Reshaping a minibinder against a family 19 glycoside hydrolase

The binder covered a surface formed by a helix near the target's N terminus, the helix at its C terminus, and a helix and loop from the intervening sequence. Much of this surface is nonpolar, with charged side chains around it. The target was the bacterial Glycoside hydrolase family 19 catalytic domain-containing protein, possibly just one domain of it, and the binder was a 75-residue design with three helices. Every structure and change in binding described here came from computational prediction, with nothing measured at the bench.

Target sequence: MPQATASRIDLYYQPLLTAMPKYGITSELQIAHFLAQLAHESGSFLYPEELASGEAYEGRNDLGNKQPGDGRRFKGRGLIQLTGRANYTRYSQASGQDFLAHPERIANEPLLAVDVACWFWADKRIGAMADRDDVKAVTKAINGQADGPNTHLKARLEFLFRAKALIGI

Starting binder: MTRRERMNKIYFGVVLMSGMGFNKEVFPREMTAEELKEYLEKLPDAELERVYRRMNAAYDRWEAEERRRGRRRRR

Structure prediction before any mutation:
């Protein structure tokens, strides 16, 4: 009998099945776009926490990082790379849990790593963009830019086309 | 795990590995999505389980390589 091996596929599959319907990610287009963006943002689910220290986010007013250390404390976590004190505060309020005190949980708990991604998608109303198959709008809502050299749109499209093909759309 | 669930995990893995190219250790040939669906649907349960195990092993090897390189991260 071959040895069973751990994988990111097994770690996140059930959390996805739980969280996607909870947040209304239900149509085939929504699912295809969502999975493609998550795969890109998380490095095919390898990185529920960004590798960099978060120092680059220190003092960023657009992220609400106004206290010393906020950039490091509220660096990208979860499969959508939730970043910044403002976003961690909004997710804490929405979930009823204190991620300002325990930001690491979003990366370390597979259910939270997925849940925050689904929440962000719903909070930004990205589902409607996906329903009209607007990959640039979806990418802009997640990345902040729709079509620049640092957007990696070609890579996002590759994930998307594979997801659509396997779903049958 | 049900057969449908195992198939769905294989599809999920194929999406996640889109940037890795064809992996002969997992599949016998390069296939379109339609060909892959037909291929998997016709496999006996034991063969489907072996495909799933090979896919997880390939992913784990890729993960180990990526951690050594330190090159994939969000910008």
């Amino acid at each position: 009998m071959p040895q069973a091996t751990a994988s990111r596929i097994d770690l996140y599959y059930q959390p996805l099945l739980t969280a996607m319907p909870k947040y209304g990610i239900t149509s085939e287009l929504q699912i295809a776009h969502f999975l493609a963006q998550l795969a890109h943002e998380s490095g095919s689910f390898l990185y529920p926490e960004e590798l960099a220290s978060g120092e680059a986010y220190e003092g960023r007013n657009d992220l609400g990082n106004k206290q010393p250390g906020d950039g490091r404390r509220f660096k990208g976590r979860g499969l959508i790379q939730l970043t910044g004190r403002a976003n961690y505060t909004r997710y804490s309020q929405a979930s009823g849990q204190d991620f300002l005190a325990h930001p690491e949980r979003i990366a370390n708990e597979p259910l939270l790593a997925v849940d925050v991604a689904c929440w962000f998608w719903a909070d930004k109303r990205i589902g409607a963009m996906a329903d009209r198959d607007d990959v640039k709008a979806v990418t802009k809502a997640i990345n902040g830019q729709a079509d620049g050299p640092n957007t990696h749109l070609k890579a996002r499209l590759e994930f998307l086309f594979r997801a659509k093909a396997l779903i049958g759309i | 795990m049900t057969r449908r669930e195992r198939m769905n995990k294989i599809y999920f893995g194929v999406v996640l590995m889109s940037g890795m190219g064809f992996n002969k250790e997992v599949f016998p040939r390069e296939m379109t999505a339609e060909e892959l669906k037909e291929y998997l649907e016709k496999l006996p349960d034991a063969e489907l389980e072996r495909v799933y195990r090979r896919m997880n092993a390939a992913y784990d090897r890729w993960e180990a390589e990526e951690r050594r390189r330190g090159r994939r991260r969000r910008r």

At the outset, the binder's first helix laid F12, V15 and L16 against a patch that included target I9, F45 and A163. Its second helix met target A165 and L166, and its third ran past target S7 to D10 and on to S44 and L46. An arginine-rich tail followed. Each round applied one or more swaps to the incumbent, the best design up to that point.

The first round tried R74->N in the binder's tail, and the modelled interaction was essentially unchanged. Neither arginine nor asparagine held a steady contact with the target, so the starting design stayed.

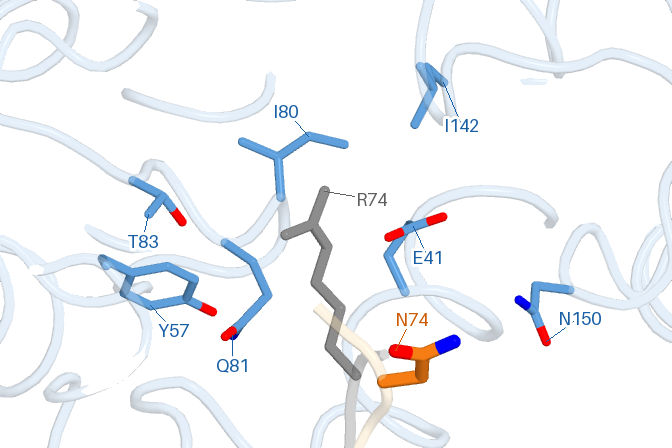
R74->N near target E41, Y57 and Q81, with the old side chain gray, the new one orange and target residues blue. Throughout, dashed lines are the polar contacts of just the one model drawn; the text counts only contacts that most of the models share.

Y11->V, in the first helix, was predicted to be harmless but no help. Valine rested on target L166 as tyrosine had, suggesting that this contact did not need a ring. Nearby contacts shuffled, with binder F12 trading target F45 for L35 and binder L16 losing its backbone hydrogen bond to target S44. The swap was not kept.

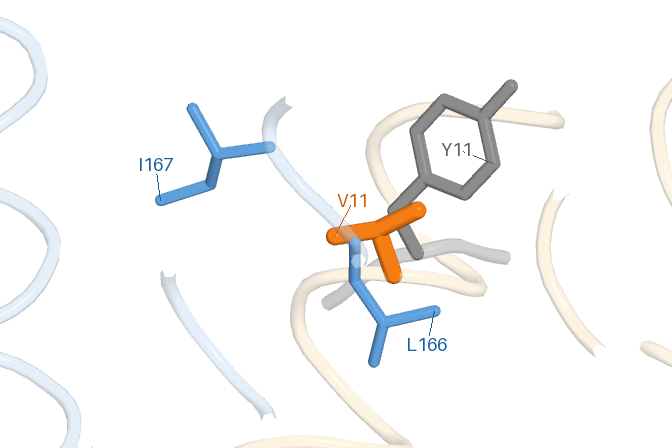
Y11->V beside target L166 and I167.

The next round paired F12->Y with R74->P and scored far below the incumbent. Binder F12 had sat among target I9, Y13, L16 and F45, while R74 had no steady partner. The variant could not be placed on the target with confidence, leaving no new contacts to interpret and no way to divide the blame.

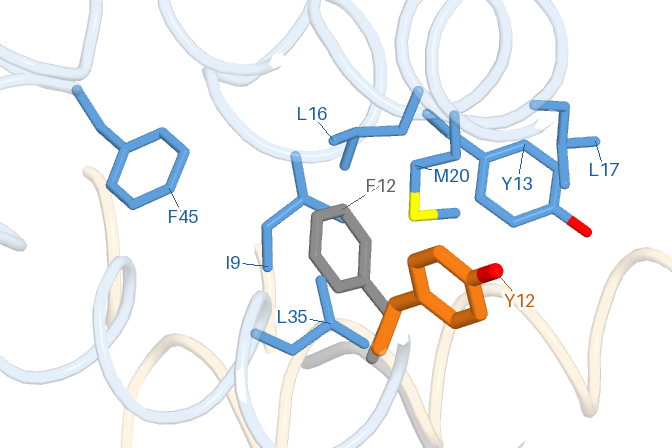
F12->Y among target I9, Y13, L16 and F45.

R74->W gave a predicted gain and became the incumbent. Where arginine had made no lasting contact, tryptophan just grazed target H40 and E41. A broad ring might help the tail settle against the surface, but so light a touch does not really explain the result.

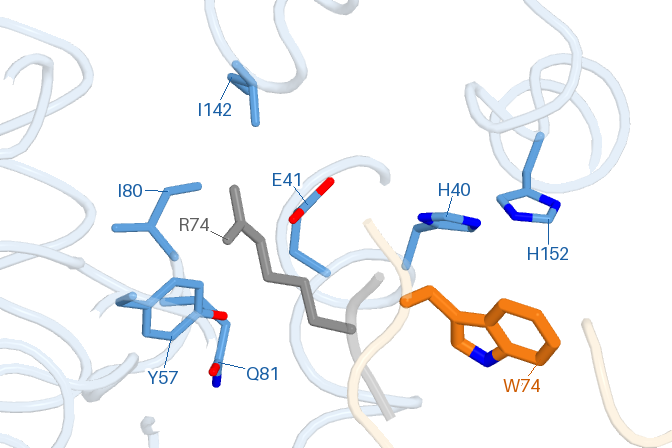
R74->W near target H40, E41 and Y57.

With S18->T and R72->H together, the modelled interaction got stronger, and both were carried forward. In the loop after the first helix, serine had leaned on target F159, whereas threonine, with its extra methyl group, reached E158 as well. In the tail, histidine gave up the arginine's faint contact with target L51 and A52. The added packing makes threonine a plausible contributor, though neither swap was tested alone.

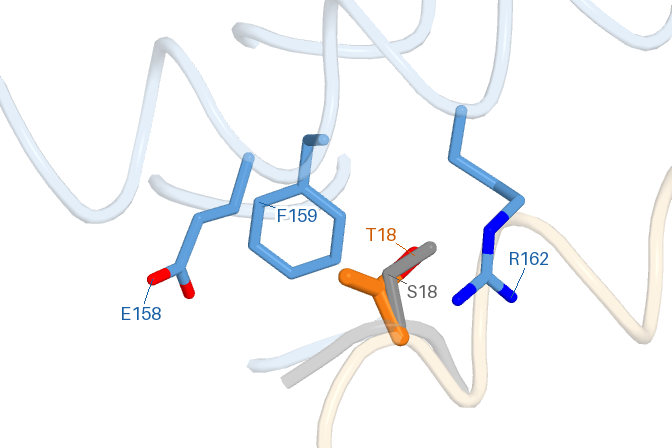
S18->T beside target E158, F159 and R162.

D60->P, in the third helix, was expected to hurt and was dropped. Aspartate had only brushed target T5 and S7, and proline made no steady contact. Binder N56 stopped packing against target S7, while binder Y59 and R67 picked up target S7 and Y47, respectively. Proline lacks the backbone NH that a helix relies on, so distortion of this helix is a likely cause.

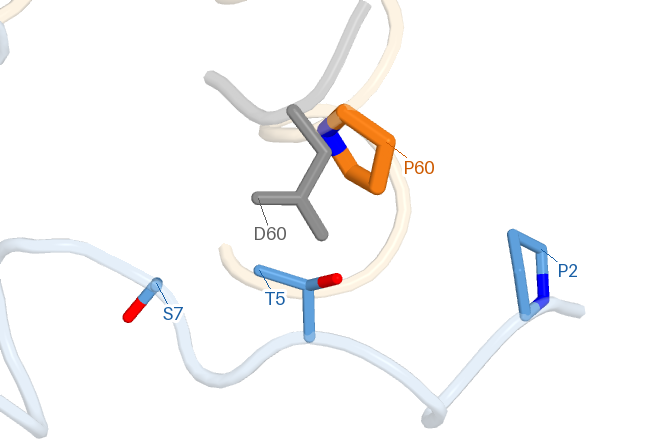
D60->P near target P2, T5 and S7.

K37->R, in the second helix, scored level with the incumbent and was not adopted. Lysine had lain against target L166 and hydrogen-bonded to the backbone of A165 and L166. Arginine retained only the bond to A165, apparently an adequate way for a long, positive side chain to meet the end of the target's last helix.

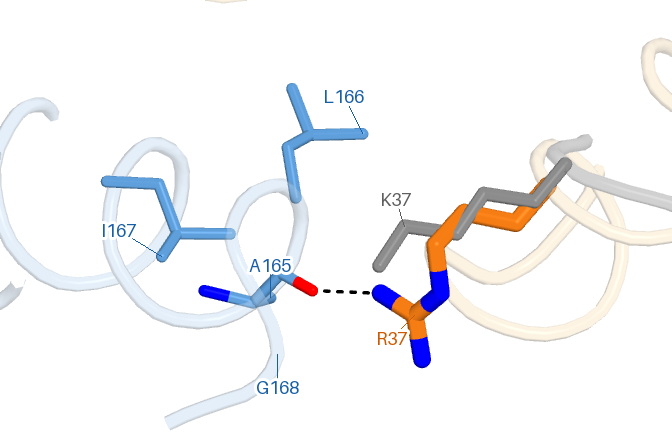
K37->R beside target A165, L166, I167 and G168.

Tried alone, F12->Y produced a large predicted loss and was discarded. The ring still touched target Y13 and L16 but left I9 and F45 for L35, and binder K37 lost its hydrogen bond to the backbone of target L166. Tyrosine adds only a hydroxyl, which probably found neither room nor a polar partner in this greasy pocket. This swap could have accounted for the earlier result with R74->P.

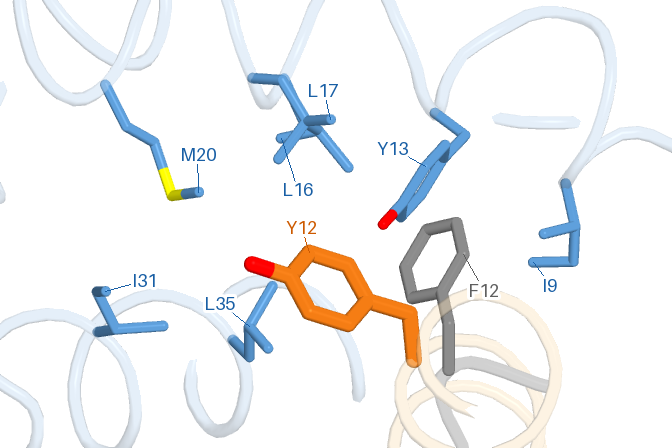
F12->Y among target I9, Y13, L16 and L35.

V15->M with A33->H weakened the modelled interaction, and neither was kept. Methionine preserved the valine's contacts with target R162 and A163 and added L35. Histidine preserved the alanine's contacts with target A165 and L166 and added R162. Binder F12, however, came away from target Y13. The larger side chains may have crowded a close fit, though either one could have been responsible.

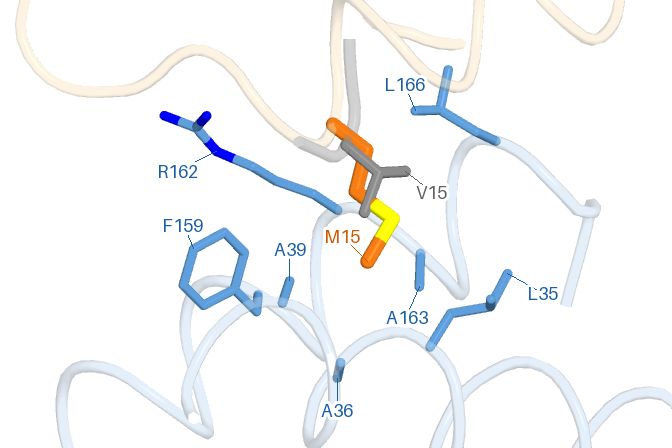
V15->M among target L35, F159, R162 and A163.

The round combining T18->D and Y59->F scored far below the incumbent, which stayed. Aspartate formed a salt bridge with target R162 but lost E158, whose charge it shares, and binder V14 and V15 no longer packed against R162. In the third helix, phenylalanine lacked the hydroxyl to repeat the tyrosine's hydrogen bond to the backbone of target S44. It also let go of target R8 and L46, keeping only I9. Either swap could have been costly, and the new salt bridge did not rescue the pair.

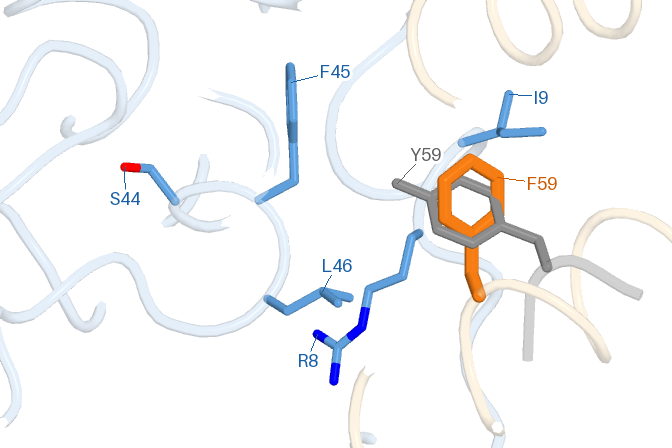
Y59->F beside target R8, I9, S44 and L46.

F12->L was predicted to be helpful, and this design took over as incumbent. Leucine held on to target I9 and F45 while giving up the ring's contacts with Y13 and L16. Elsewhere, binder L16 gained packing against target A39, and binder N56 a hydrogen bond to target D10. Taken with the tyrosine result, this suggests that a compact, purely nonpolar side chain here let the neighboring residues seat better.

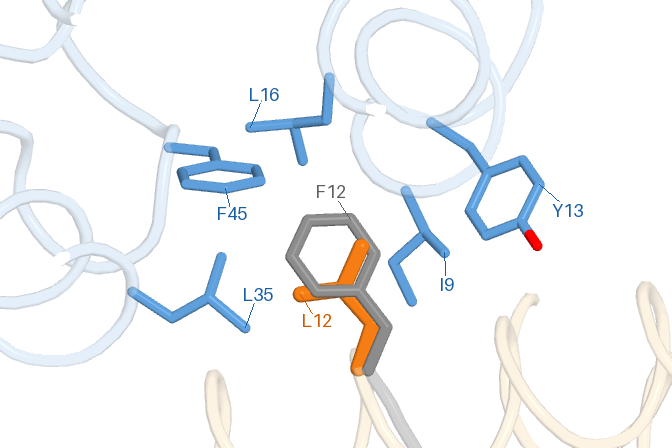
F12->L among target I9, Y13, L16 and F45.

N8->G together with K37->R made no appreciable difference to the prediction, and both were set aside. Asparagine, in the first helix, had packed against and hydrogen-bonded to target Y13, which glycine scarcely reached. Arginine lay against target L166 as lysine did. The bond to Y13 therefore looked dispensable, at least in this pairing.

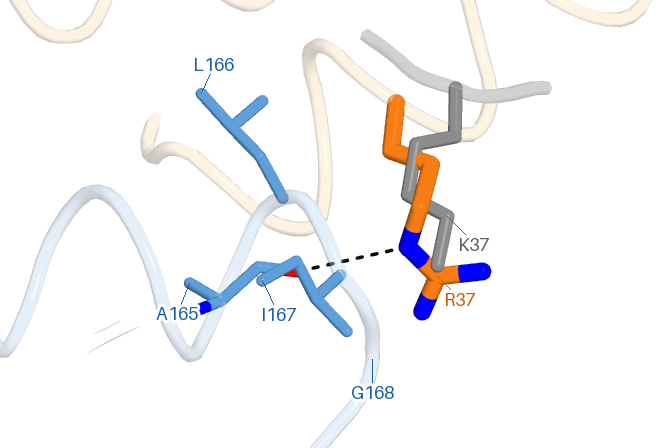
K37->R next to target A165, L166 and G168.

K37->R by itself, now with L12 in place, was again predicted to be neutral. The lysine's packing on target L166 gave way to glancing contact with A165, L166 and G168, so the exact fit here seemed to matter little. Lysine stayed.

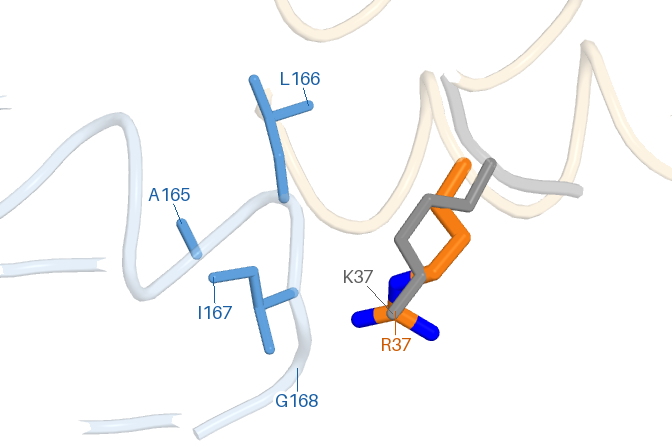
K37->R with target residues A165 through G168.

Combining K37->R with N56->K brought a large predicted loss, and the incumbent stood. Arginine packed against target L166 and G168. In the third helix, lysine replaced the asparagine's hydrogen bonds to target S7 and D10 with a salt bridge to D10. Binder L12 also lost target F45, and binder L16 lost its hold on target S44. Since K37->R alone had been harmless, suspicion fell on the lysine at 56.

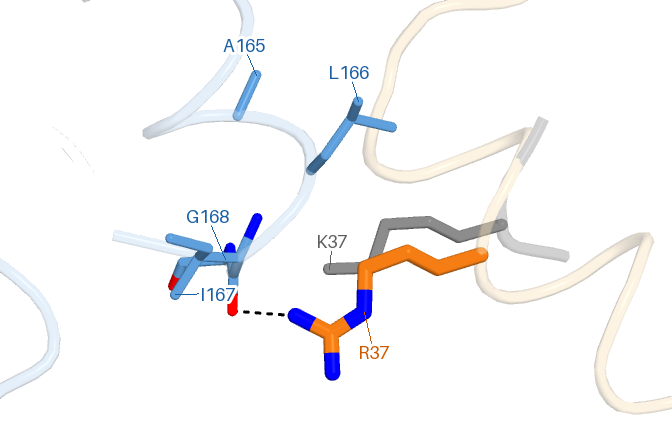
K37->R alongside target L166, I167 and G168.

E34->A and R67->L together scored about the same as the incumbent and were not retained. Position 34, in the second helix, had no steady target contact either way. Leucine at 67 removed a positive charge near target R8 but found no partner, and binder R75 lost its hydrogen bond to the backbone of target Q81.

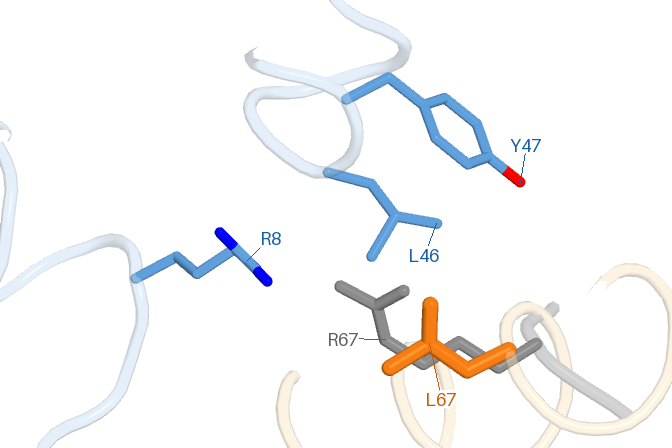
R67->L near target R8, L46 and Y47.

On its own, N56->K left the modelled interaction much weaker and was rejected. Lysine again bridged to target D10 and packed against S7, without the asparagine's hydrogen bonds. Binder L12 again lost target F45, and binder V14 and V15 parted from target R162. A short amide seemed to suit the gap beside S7 and D10, whereas the longer lysine may have shifted the binder enough to disturb its first helix.

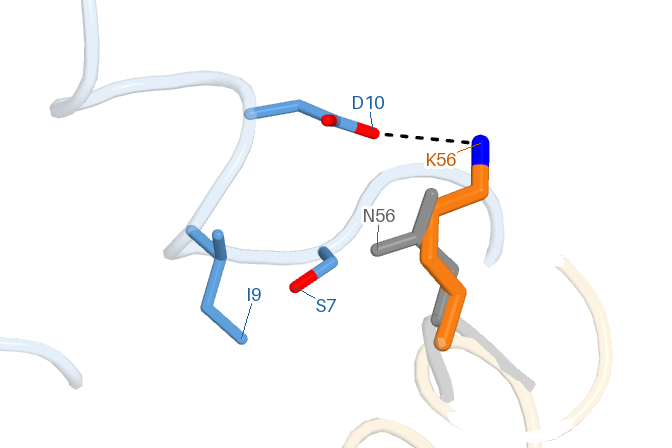
N56->K beside target S7, I9 and D10.

R67->L alone was predicted to neither help nor hurt, so arginine remained. As before, the like-charge pairing with target R8 disappeared, along with the bond from binder R75 to target Q81. Either the repulsion was mild or the two effects offset each other.

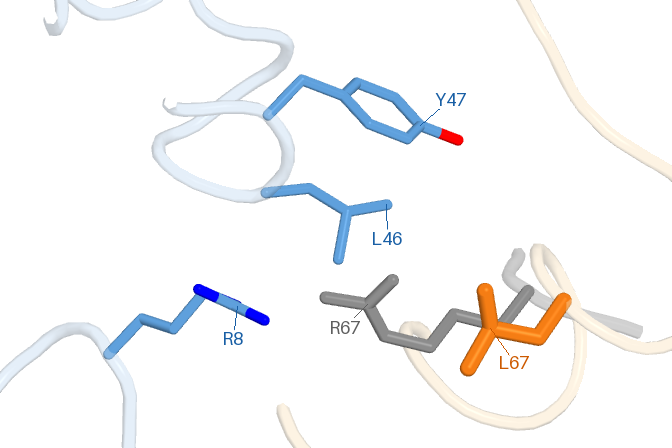
R67->L with target R8, L46 and Y47 nearby.

R73->E, a charge reversal in the tail, left the predicted binding where it was and was not kept. Neither side chain engaged the target steadily.

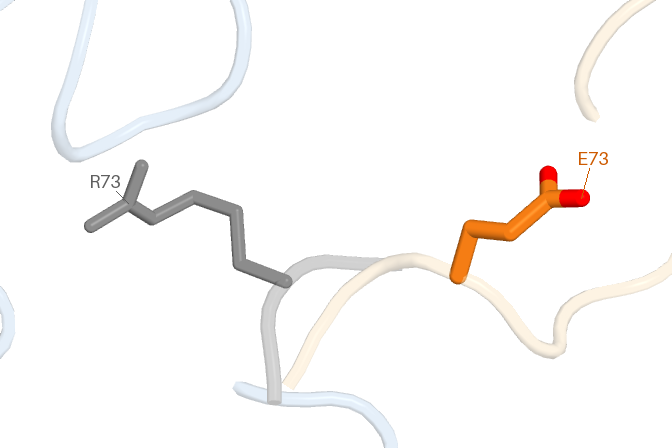
R73->E, with the old binder laid onto the new pose and no target residue close enough to draw.

The best design overall carried F12->L, S18->T, R72->H and R74->W. It scored far above the start, with a confidently predicted interface. In that model, binder H72 rested on target Y47, and binder R75 formed a salt bridge with target E41 and a hydrogen bond to the backbone of Q81.

Final binder: MTRRERMNKIYLGVVLMTGMGFNKEVFPREMTAEELKEYLEKLPDAELERVYRRMNAAYDRWEAEERRRGRHRWR

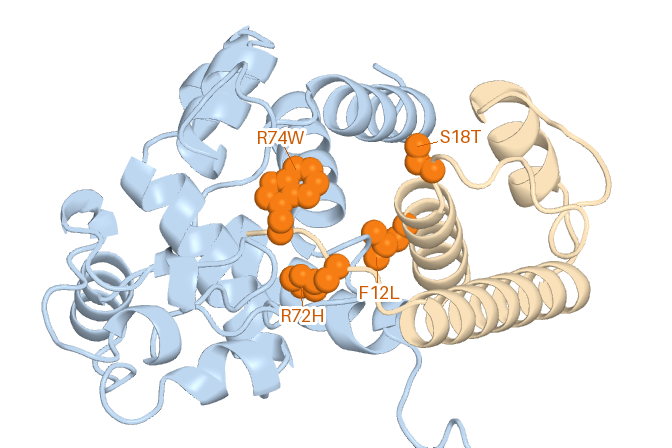
The whole final complex, with the target pale blue, the binder pale orange and the side chains that differ from the start as orange spheres.

For this target, the predictions favor a snug nonpolar face on the binder's first helix, with leucine at 12 against target I9 and F45, L16 against A39 and F45, and V14 and V15 against the C-terminal helix. On the third helix, they favor asparagine at 56 to hydrogen-bond with target S7 and D10. With less certainty, because the evidence came from paired swaps, they favor Y59 reaching the backbone of target S44, threonine at 18 against target E158 and F159, and small side chains at 15 and 33. Tryptophan was preferred at 74 for unclear reasons, while binder positions 11, 37, 67 and 73 tolerated the swaps tried. The predictions argue against tyrosine at 12, lysine at 56 and proline within the third helix, and against assuming that a new salt bridge will make up for lost hydrogen bonds and packing.